Researcher: The target is a bacterial cytidine deaminase.

Target sequence: MLSSDQKRELFEKAKSVLENSYAPYSGVHVASAVRDDRGRIFTGVNVENASFGLTICAERTAVTGAVAQGAKGIEAVLIMSSIGAIPPCGACRQFIAEFAEESTPVLLATQDGIESETTMGELFPMAFGLRQSKKGC

Starting minibinder: SFYKIAREIAEILREFVEKYLKDSYVYYEFKIMLNHLEKLVDDYENGDLSESKKESLEYLIVDVIYEILDELYYYYYYYLR

Predicted complex (target, then binder):
């Protein structure tokens, strides 16, 4: 369970990078802040590409940066979007789940504040159920 | 023409998403992809483009259409089936 100070820190870190989002194709600007297994915070923004398949979402940017700096797990995720408190992009579902637990808190925010708190398991049941359903083939 | 076909496909996909996925948690994911597709189609129509730039945009438009369809199938297979 995140403290109010921990939530505020994630919010402020994500807010500080949101302006650097590169989204000329969708117009949707996203920033993320993640807390690793050692309490460090890493940020990321979405970086779109004309070829959509090469687009990198904000939370994946943040997680890859954390792992590059030795993170072994992700203990919290905040996602901040210019168009509302939206869940993370589906393209990154399994990627984030590799480093997180079903109970890992996810904060959904706009630049104006945190609007909801949920968990990875609630947002991405497919990522955790897919591991189960892969048996047999 | 390529533009007319691509515009019609984009409209059909947006209509489907707005009708069937608006209340789902994946709605904004598809909205992002549709915005992307529509931007490329707009650039194709409204640009004064060289032949090579038109070909490049055609490829990119087709590419994002396939990404949308692939994601629709994935969502159907794992969440609705």

Modeller: All structures and binding outcomes here are computed, not measured.

Researcher: Give me a call on E29D+H36M+Y79R in the binder: keep, cut, or indifferent?

Modeller: Cut; predicted binding worsens. Neither design can be placed reliably on the target, so contacts cannot explain why. The starting sequence stays the parent, the design each variant is built on and compared with.

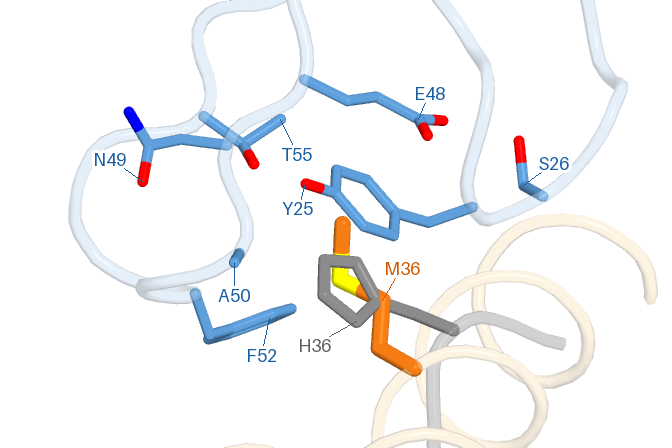
H36M near target Y25, N49 and F52, with the old side chain gray, the new one orange and target residues blue. Each close-up shows one of several predicted models, with close polar atoms joined by dashes; a bond that most other predictions lack is treated as absent in the text.

Researcher: Would you expect E67R+E71K to destabilise the complex?

Modeller: No, it is likely stabilised, and this variant becomes the parent. A credible pose emerges, with binder R67 in helix 3 against target F52, while binder K71 has no lasting contact. Both substitutions turn negative charge positive, and either could contribute.

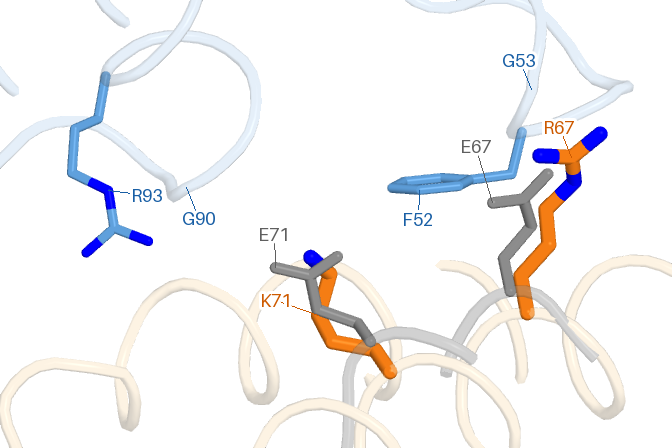
E67R+E71K with target F52, G53, G90 and R93.

Researcher: Before I put Y25H+Y28F+L60V on the order sheet, does it hurt binding?

Modeller: Yes, predicted binding suffers badly. In the parent, binder Y25 grazes target P87 and R93, binder Y28 rests on target I83 and I86, and binder L60 meets target A50 and S51. The variant has no reliable pose, and the culprit is unclear.

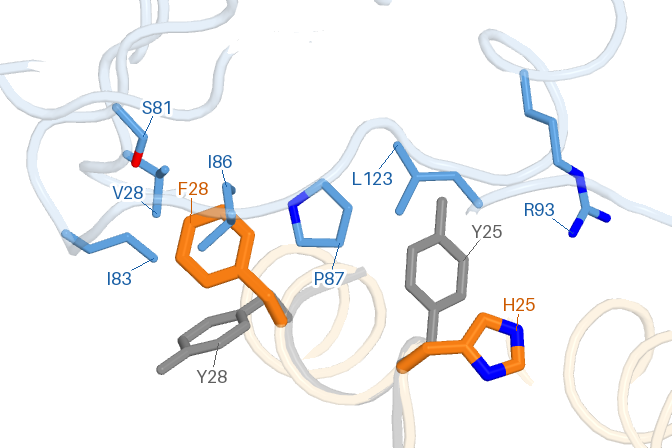
Y25H+Y28F laid onto the parent's pose, near target I83, I86, P87 and R93.

Researcher: Is the interaction likely to be reinforced by L60N+V64L+D70E?

Modeller: Yes, likely reinforced, so all three helix 3 substitutions carry forward. Binder N60 still meets target A50 and S51, binder L64 still meets target F52, and binder position 70 remains unengaged. The longer leucine may cover the aromatic ring better, though the unchanged partners don't settle it.

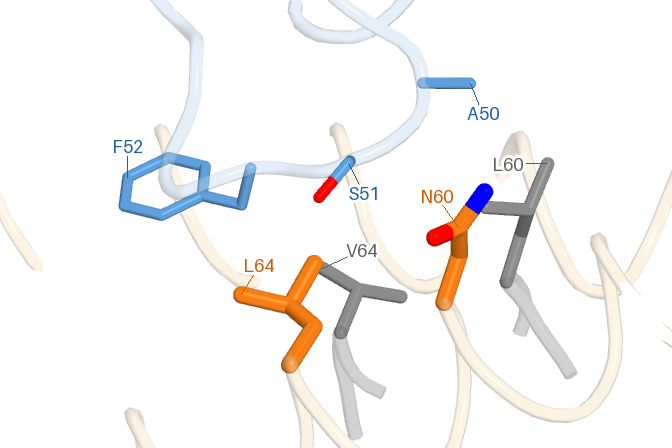
L60N+V64L with target A50, S51 and F52.

Researcher: I'm thinking about Y25D+E29R. Worth it?

Modeller: Probably not; binding is predicted to fall sharply. Binder Y25, in a loop, skims target M126 and A127, and binder E29, in helix 2, lies against target C89. The variant no longer docks convincingly, perhaps because of the added loop charge or the reversed charge at 29.

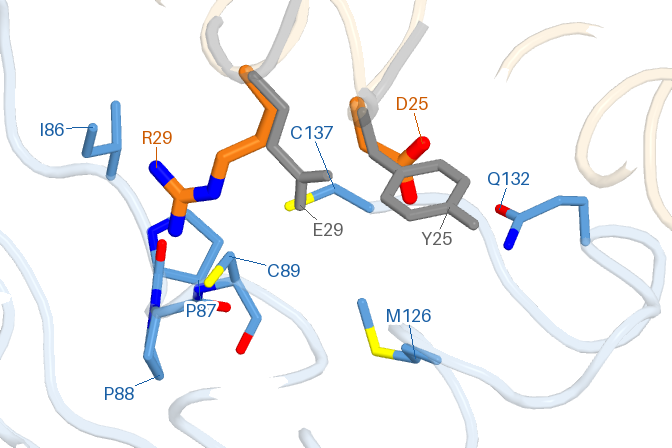
Y25D+E29R laid onto the parent's pose, near target P87, C89 and M126.

Researcher: Keep, cut, or indifferent on I9T+Y25F+N60L?

Modeller: Indifferent; predicted binding is flat, so the parent stays. Binder position 9 remains off the interface, and 25 trades faint contact with target M126 and A127 for equally faint contact with P87 and R93. At binder 60, leucine meets target A50 and S51 as asparagine does.

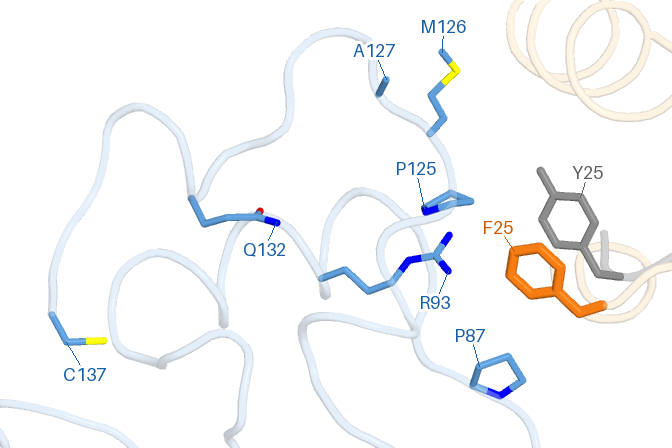
Y25F with target P87, R93, M126 and A127.

Researcher: Would E29P+N35D destabilise the complex?

Modeller: Yes, it is likely much less stable. Binder E29 touches target C89, and binder N35 hydrogen-bonds to the backbone of target S26; the variant has no dependable pose. Proline may distort helix 2, and aspartate lacks asparagine's hydrogen-bond donor, so either could be responsible.

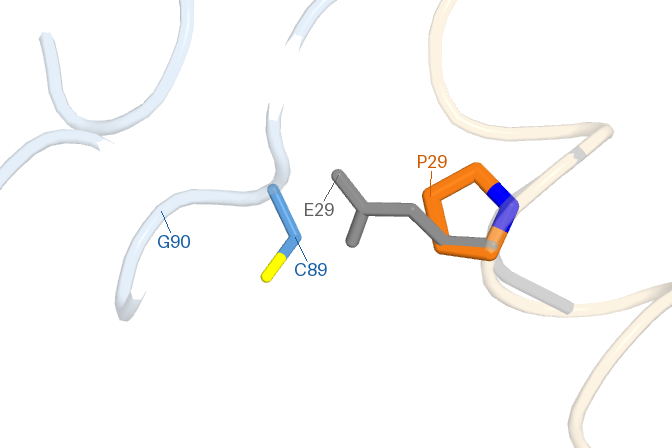
E29P laid onto the parent's pose, near target C89 and G90.

Researcher: Before I order K31Y+Y74D, does it hurt binding?

Modeller: No, it is predicted to help greatly, and it becomes the parent. Binder K31 has no steady partner, whereas Y31 lies against target V28 and I83, nonpolar residues that suit an aromatic ring. That plausibly explains the gain, since binder position 74 is unengaged before and after, but the substitutions aren't separated.

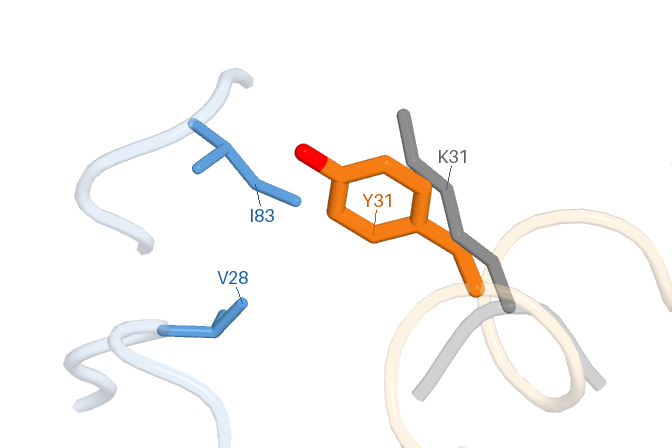
K31Y with target V28 and I83.

Researcher: Is Y25F+F30L+L49Y likely to reinforce the interaction?

Modeller: No, it is likely left as is, and the parent stays. Binder position 25 gives up only glancing contact with target R93 and M126, while binder 30 and 49 have no steady target partners in either design.

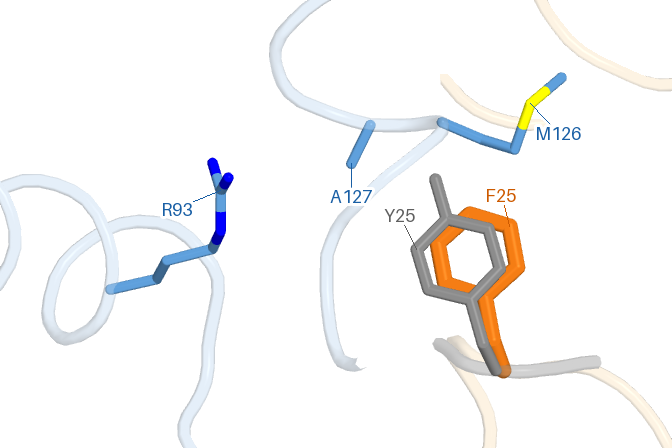
Y25F with target R93, M126 and A127.

Researcher: Is E29S+N35R+Y78M worth it?

Modeller: Probably not; a large loss of binding is predicted. Binder E29 touches target C89 and hydrogen-bonds to the G90 backbone, binder N35 bonds to the target S26 backbone, and binder Y78 is unengaged. The variant cannot be placed confidently. Serine may be too short, or arginine too bulky, to preserve those bonds.

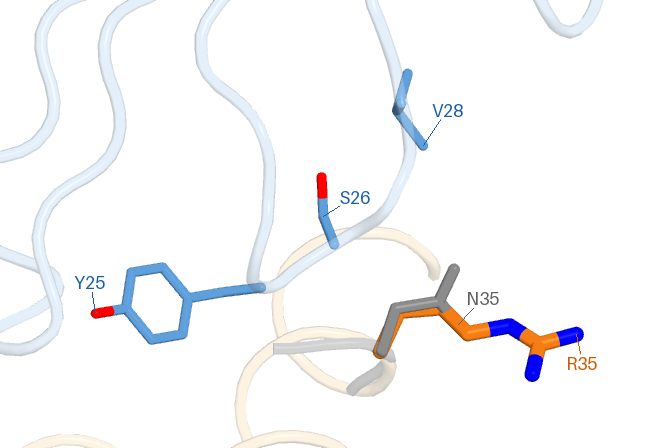
N35R laid onto the parent's pose, near target Y25, S26 and V28.

Researcher: Your call on Y28Q+N60A: keep, cut, or indifferent?

Modeller: Cut; modelled binding worsens. Binder Q28 keeps target I86 but loses I83, both of which the tyrosine reaches. Binder A60 only brushes target A50 and S51, where asparagine sits snugly. Smaller side chains seem to leave both patches less covered.

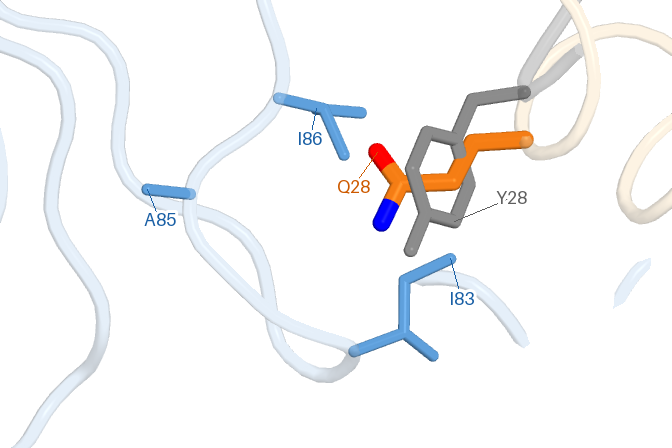
Y28Q with target I83, A85 and I86.

Researcher: Would you expect N35I+H36V to destabilise the complex?

Modeller: Yes, likely severely. Binder I35 still touches target S26, and binder V36 still touches target Y25 and F52. But these nonpolar side chains cannot replace the hydrogen bonds from binder N35 and H36 to the target backbone at S26, N49 and A50. The pose also shifts, taking binder Y31 off target V28 and binder L40 off target A50.

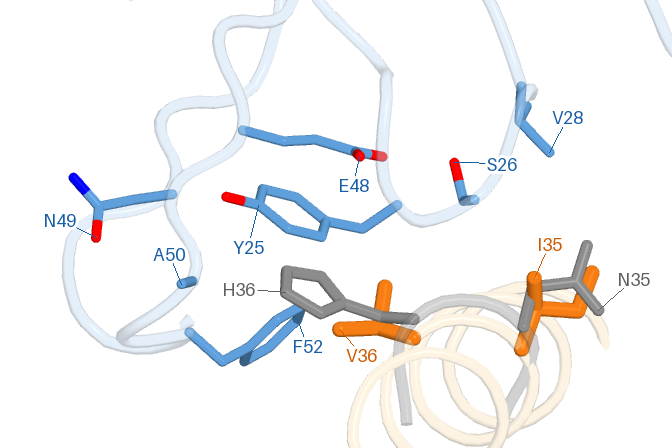
N35I+H36V with target Y25, S26, N49, A50 and F52.

Researcher: Before Y31I+L64Y goes on the order sheet, does it hurt binding?

Modeller: Yes, computed binding suffers heavily. The parent has binder Y31 on target V28 and I83, and binder L64 on target F52; the variant finds no trustworthy pose. Isoleucine may lack the reach at 31, or tyrosine may crowd position 64.

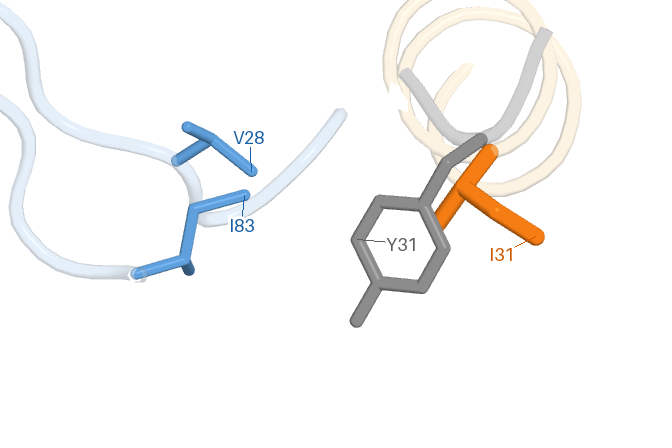
Y31I with target V28 and I83.

Researcher: Is the interaction likely to be reinforced by Y25F+E29D+L57A?

Modeller: Yes, likely reinforced, making this the parent. The pose shifts, and binder position 25 goes from grazing target R93 and M126 to nestling against F124 and F128, good partners for phenylalanine. Binder D29 keeps target C89 but loses the G90 backbone bond, and binder 57 stays unengaged.

Elsewhere, binder V26 gains target F128, and binder R67 and K71 hydrogen-bond to the target's K135 backbone and Q132, respectively, while binder H36 loses its bond to target A50. Earlier variants containing Y25F are flat, so the gain may depend on the combination.

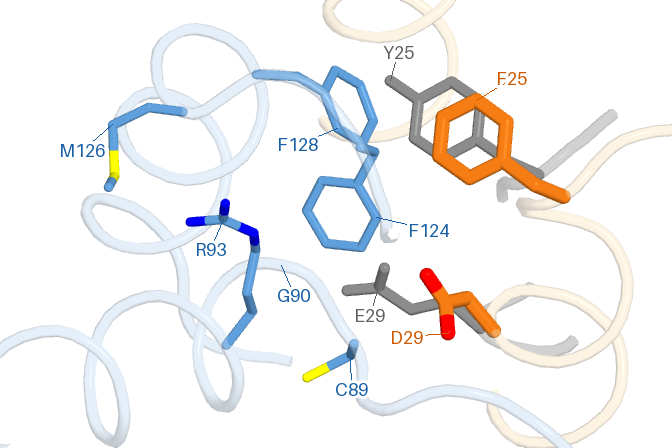
Y25F+E29D with target C89, G90, F124 and F128.

Researcher: I'm considering K39I+D74E. Worth it?

Modeller: Probably not; binding is predicted to drop steeply. Binder position 39 touches target Y25 either way. In this parent, binder D74 forms salt bridges with target R131 and K135 and a hydrogen bond with Q132. Glutamate loses them all despite its matching charge, suggesting that length matters. Binder F25 also loses target F124.

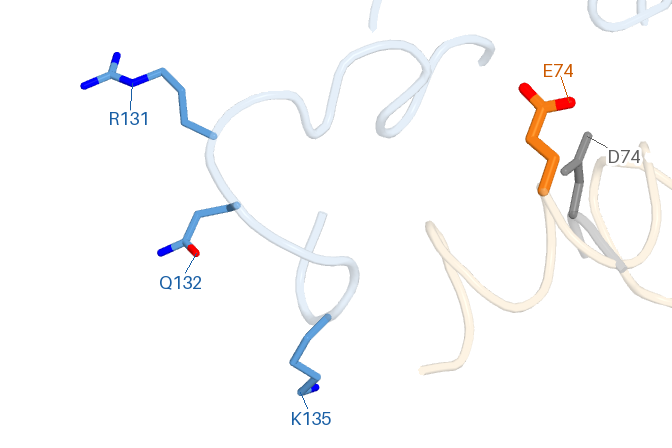
D74E with target R131, Q132 and K135.

Researcher: Keep, cut, or indifferent on D29E+L64A?

Modeller: Cut; predicted binding is far worse. Binder 29 keeps target C89 and binder 64 keeps target F52, so local partners don't explain it. Further along helix 3, binder R67 and E70 lose target K135, and binder K71 loses its bond to target Q132. Either substitution might unsettle that end.

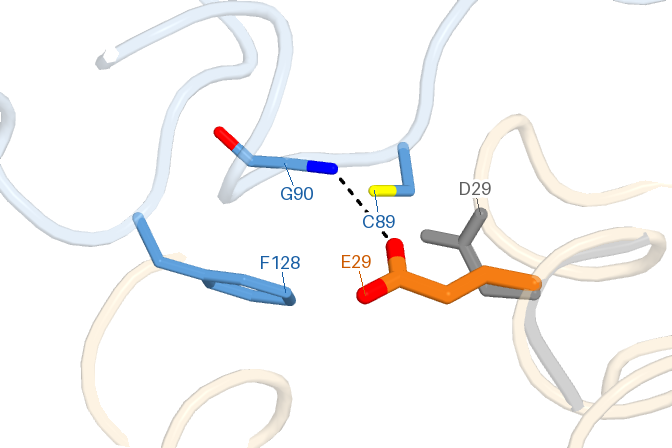
D29E with target C89, G90 and F128.

Researcher: Would F25R+N60H+D74M destabilise the complex?

Modeller: Yes, it is likely strongly destabilised. Binder R25 leaves target F124 and F128 and sits near R93, where like charges probably repel. Uncharged binder M74 loses the salt bridges to target R131 and K135. Binder H60 retains target A50 and S51, though the pose moves.

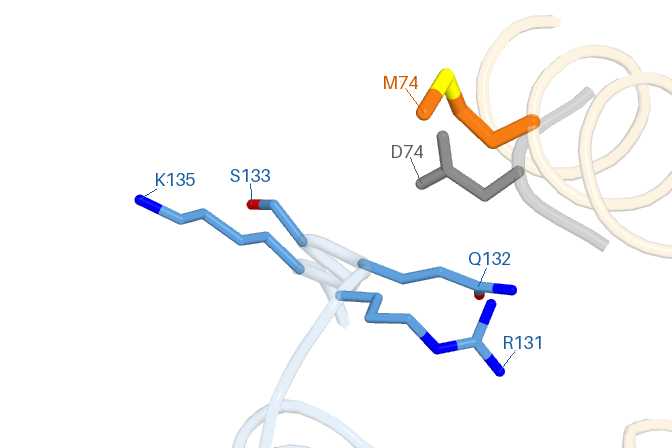
D74M with target R131, Q132 and K135.

Researcher: Before I order I32T+Y75E, does it hurt binding?

Modeller: Yes, predicted binding suffers greatly. Binder I32 sits against target V28, which the smaller, polar threonine only skims, and binder 75 loses a faint contact with target F128. The pose shifts, pulling binder F25 and V26 off target F128, so the damage appears to spread beyond the substituted sites.

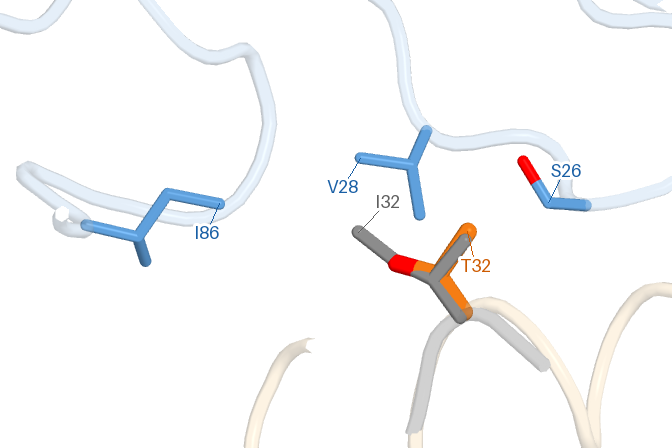
I32T with target S26, V28 and I86.

Researcher: Is D29V+R67N+Y78M likely to reinforce the interaction?

Modeller: No, it is likely badly undermined. All three binder positions disengage: 29 from target C89, 67 from target F52 and the K135 backbone, and 78 from target P125, A127 and F128. Binder F25 and V26 lose their aromatic partners too. No single substitution can be blamed.

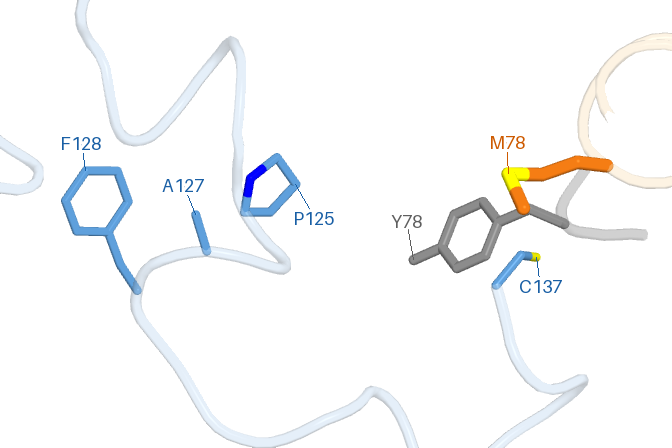
Y78M with target P125, A127 and F128.

Researcher: Which design is best overall?

Modeller: The one combining E67R+E71K, L60N+V64L+D70E, K31Y+Y74D and Y25F+E29D+L57A. It is predicted to bind far better than the start, with a confidently modelled interface.

Final sequence: SFYKIAREIAEILREFVEKYLKDSFVYYDFYIMLNHLEKLVDDYENGDLSESKKESAEYNIVDLIYRILEKLYDYYYYYLR

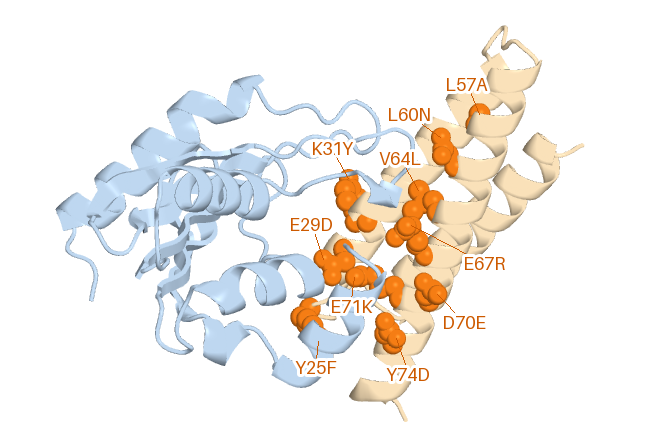
The final complex, with the target pale blue, the binder pale orange and side chains that differ from the start as orange spheres.

Researcher: What does this target want from a binder?

Modeller: Substitutions come in groups here, so individual roles are inferred. On binder helix 2, the predictions favor aromatic Y28 and Y31 and nonpolar I32 over target V28, I83 and I86. They also favor hydrogen-bonding side chains, binder N35 and H36, at the target's S26 and N49 backbone, and an acidic binder residue 29 beside target C89, aspartate in the final pose.

Target F52 is covered by binder M33, H36, L64 and R67, with mid-sized leucine apparently best at 64. The target patch around F124 and F128 suits hydrophobic binder F25, V26 and Y78, while target R131 and K135 suit a short acid, binder D74.

The predictions disfavor variants that put a charge at binder 25, shrink its packing side chains, remove the hydrogen bonds at 35 and 36, place proline in helix 2, or lengthen or neutralise the acid at 74.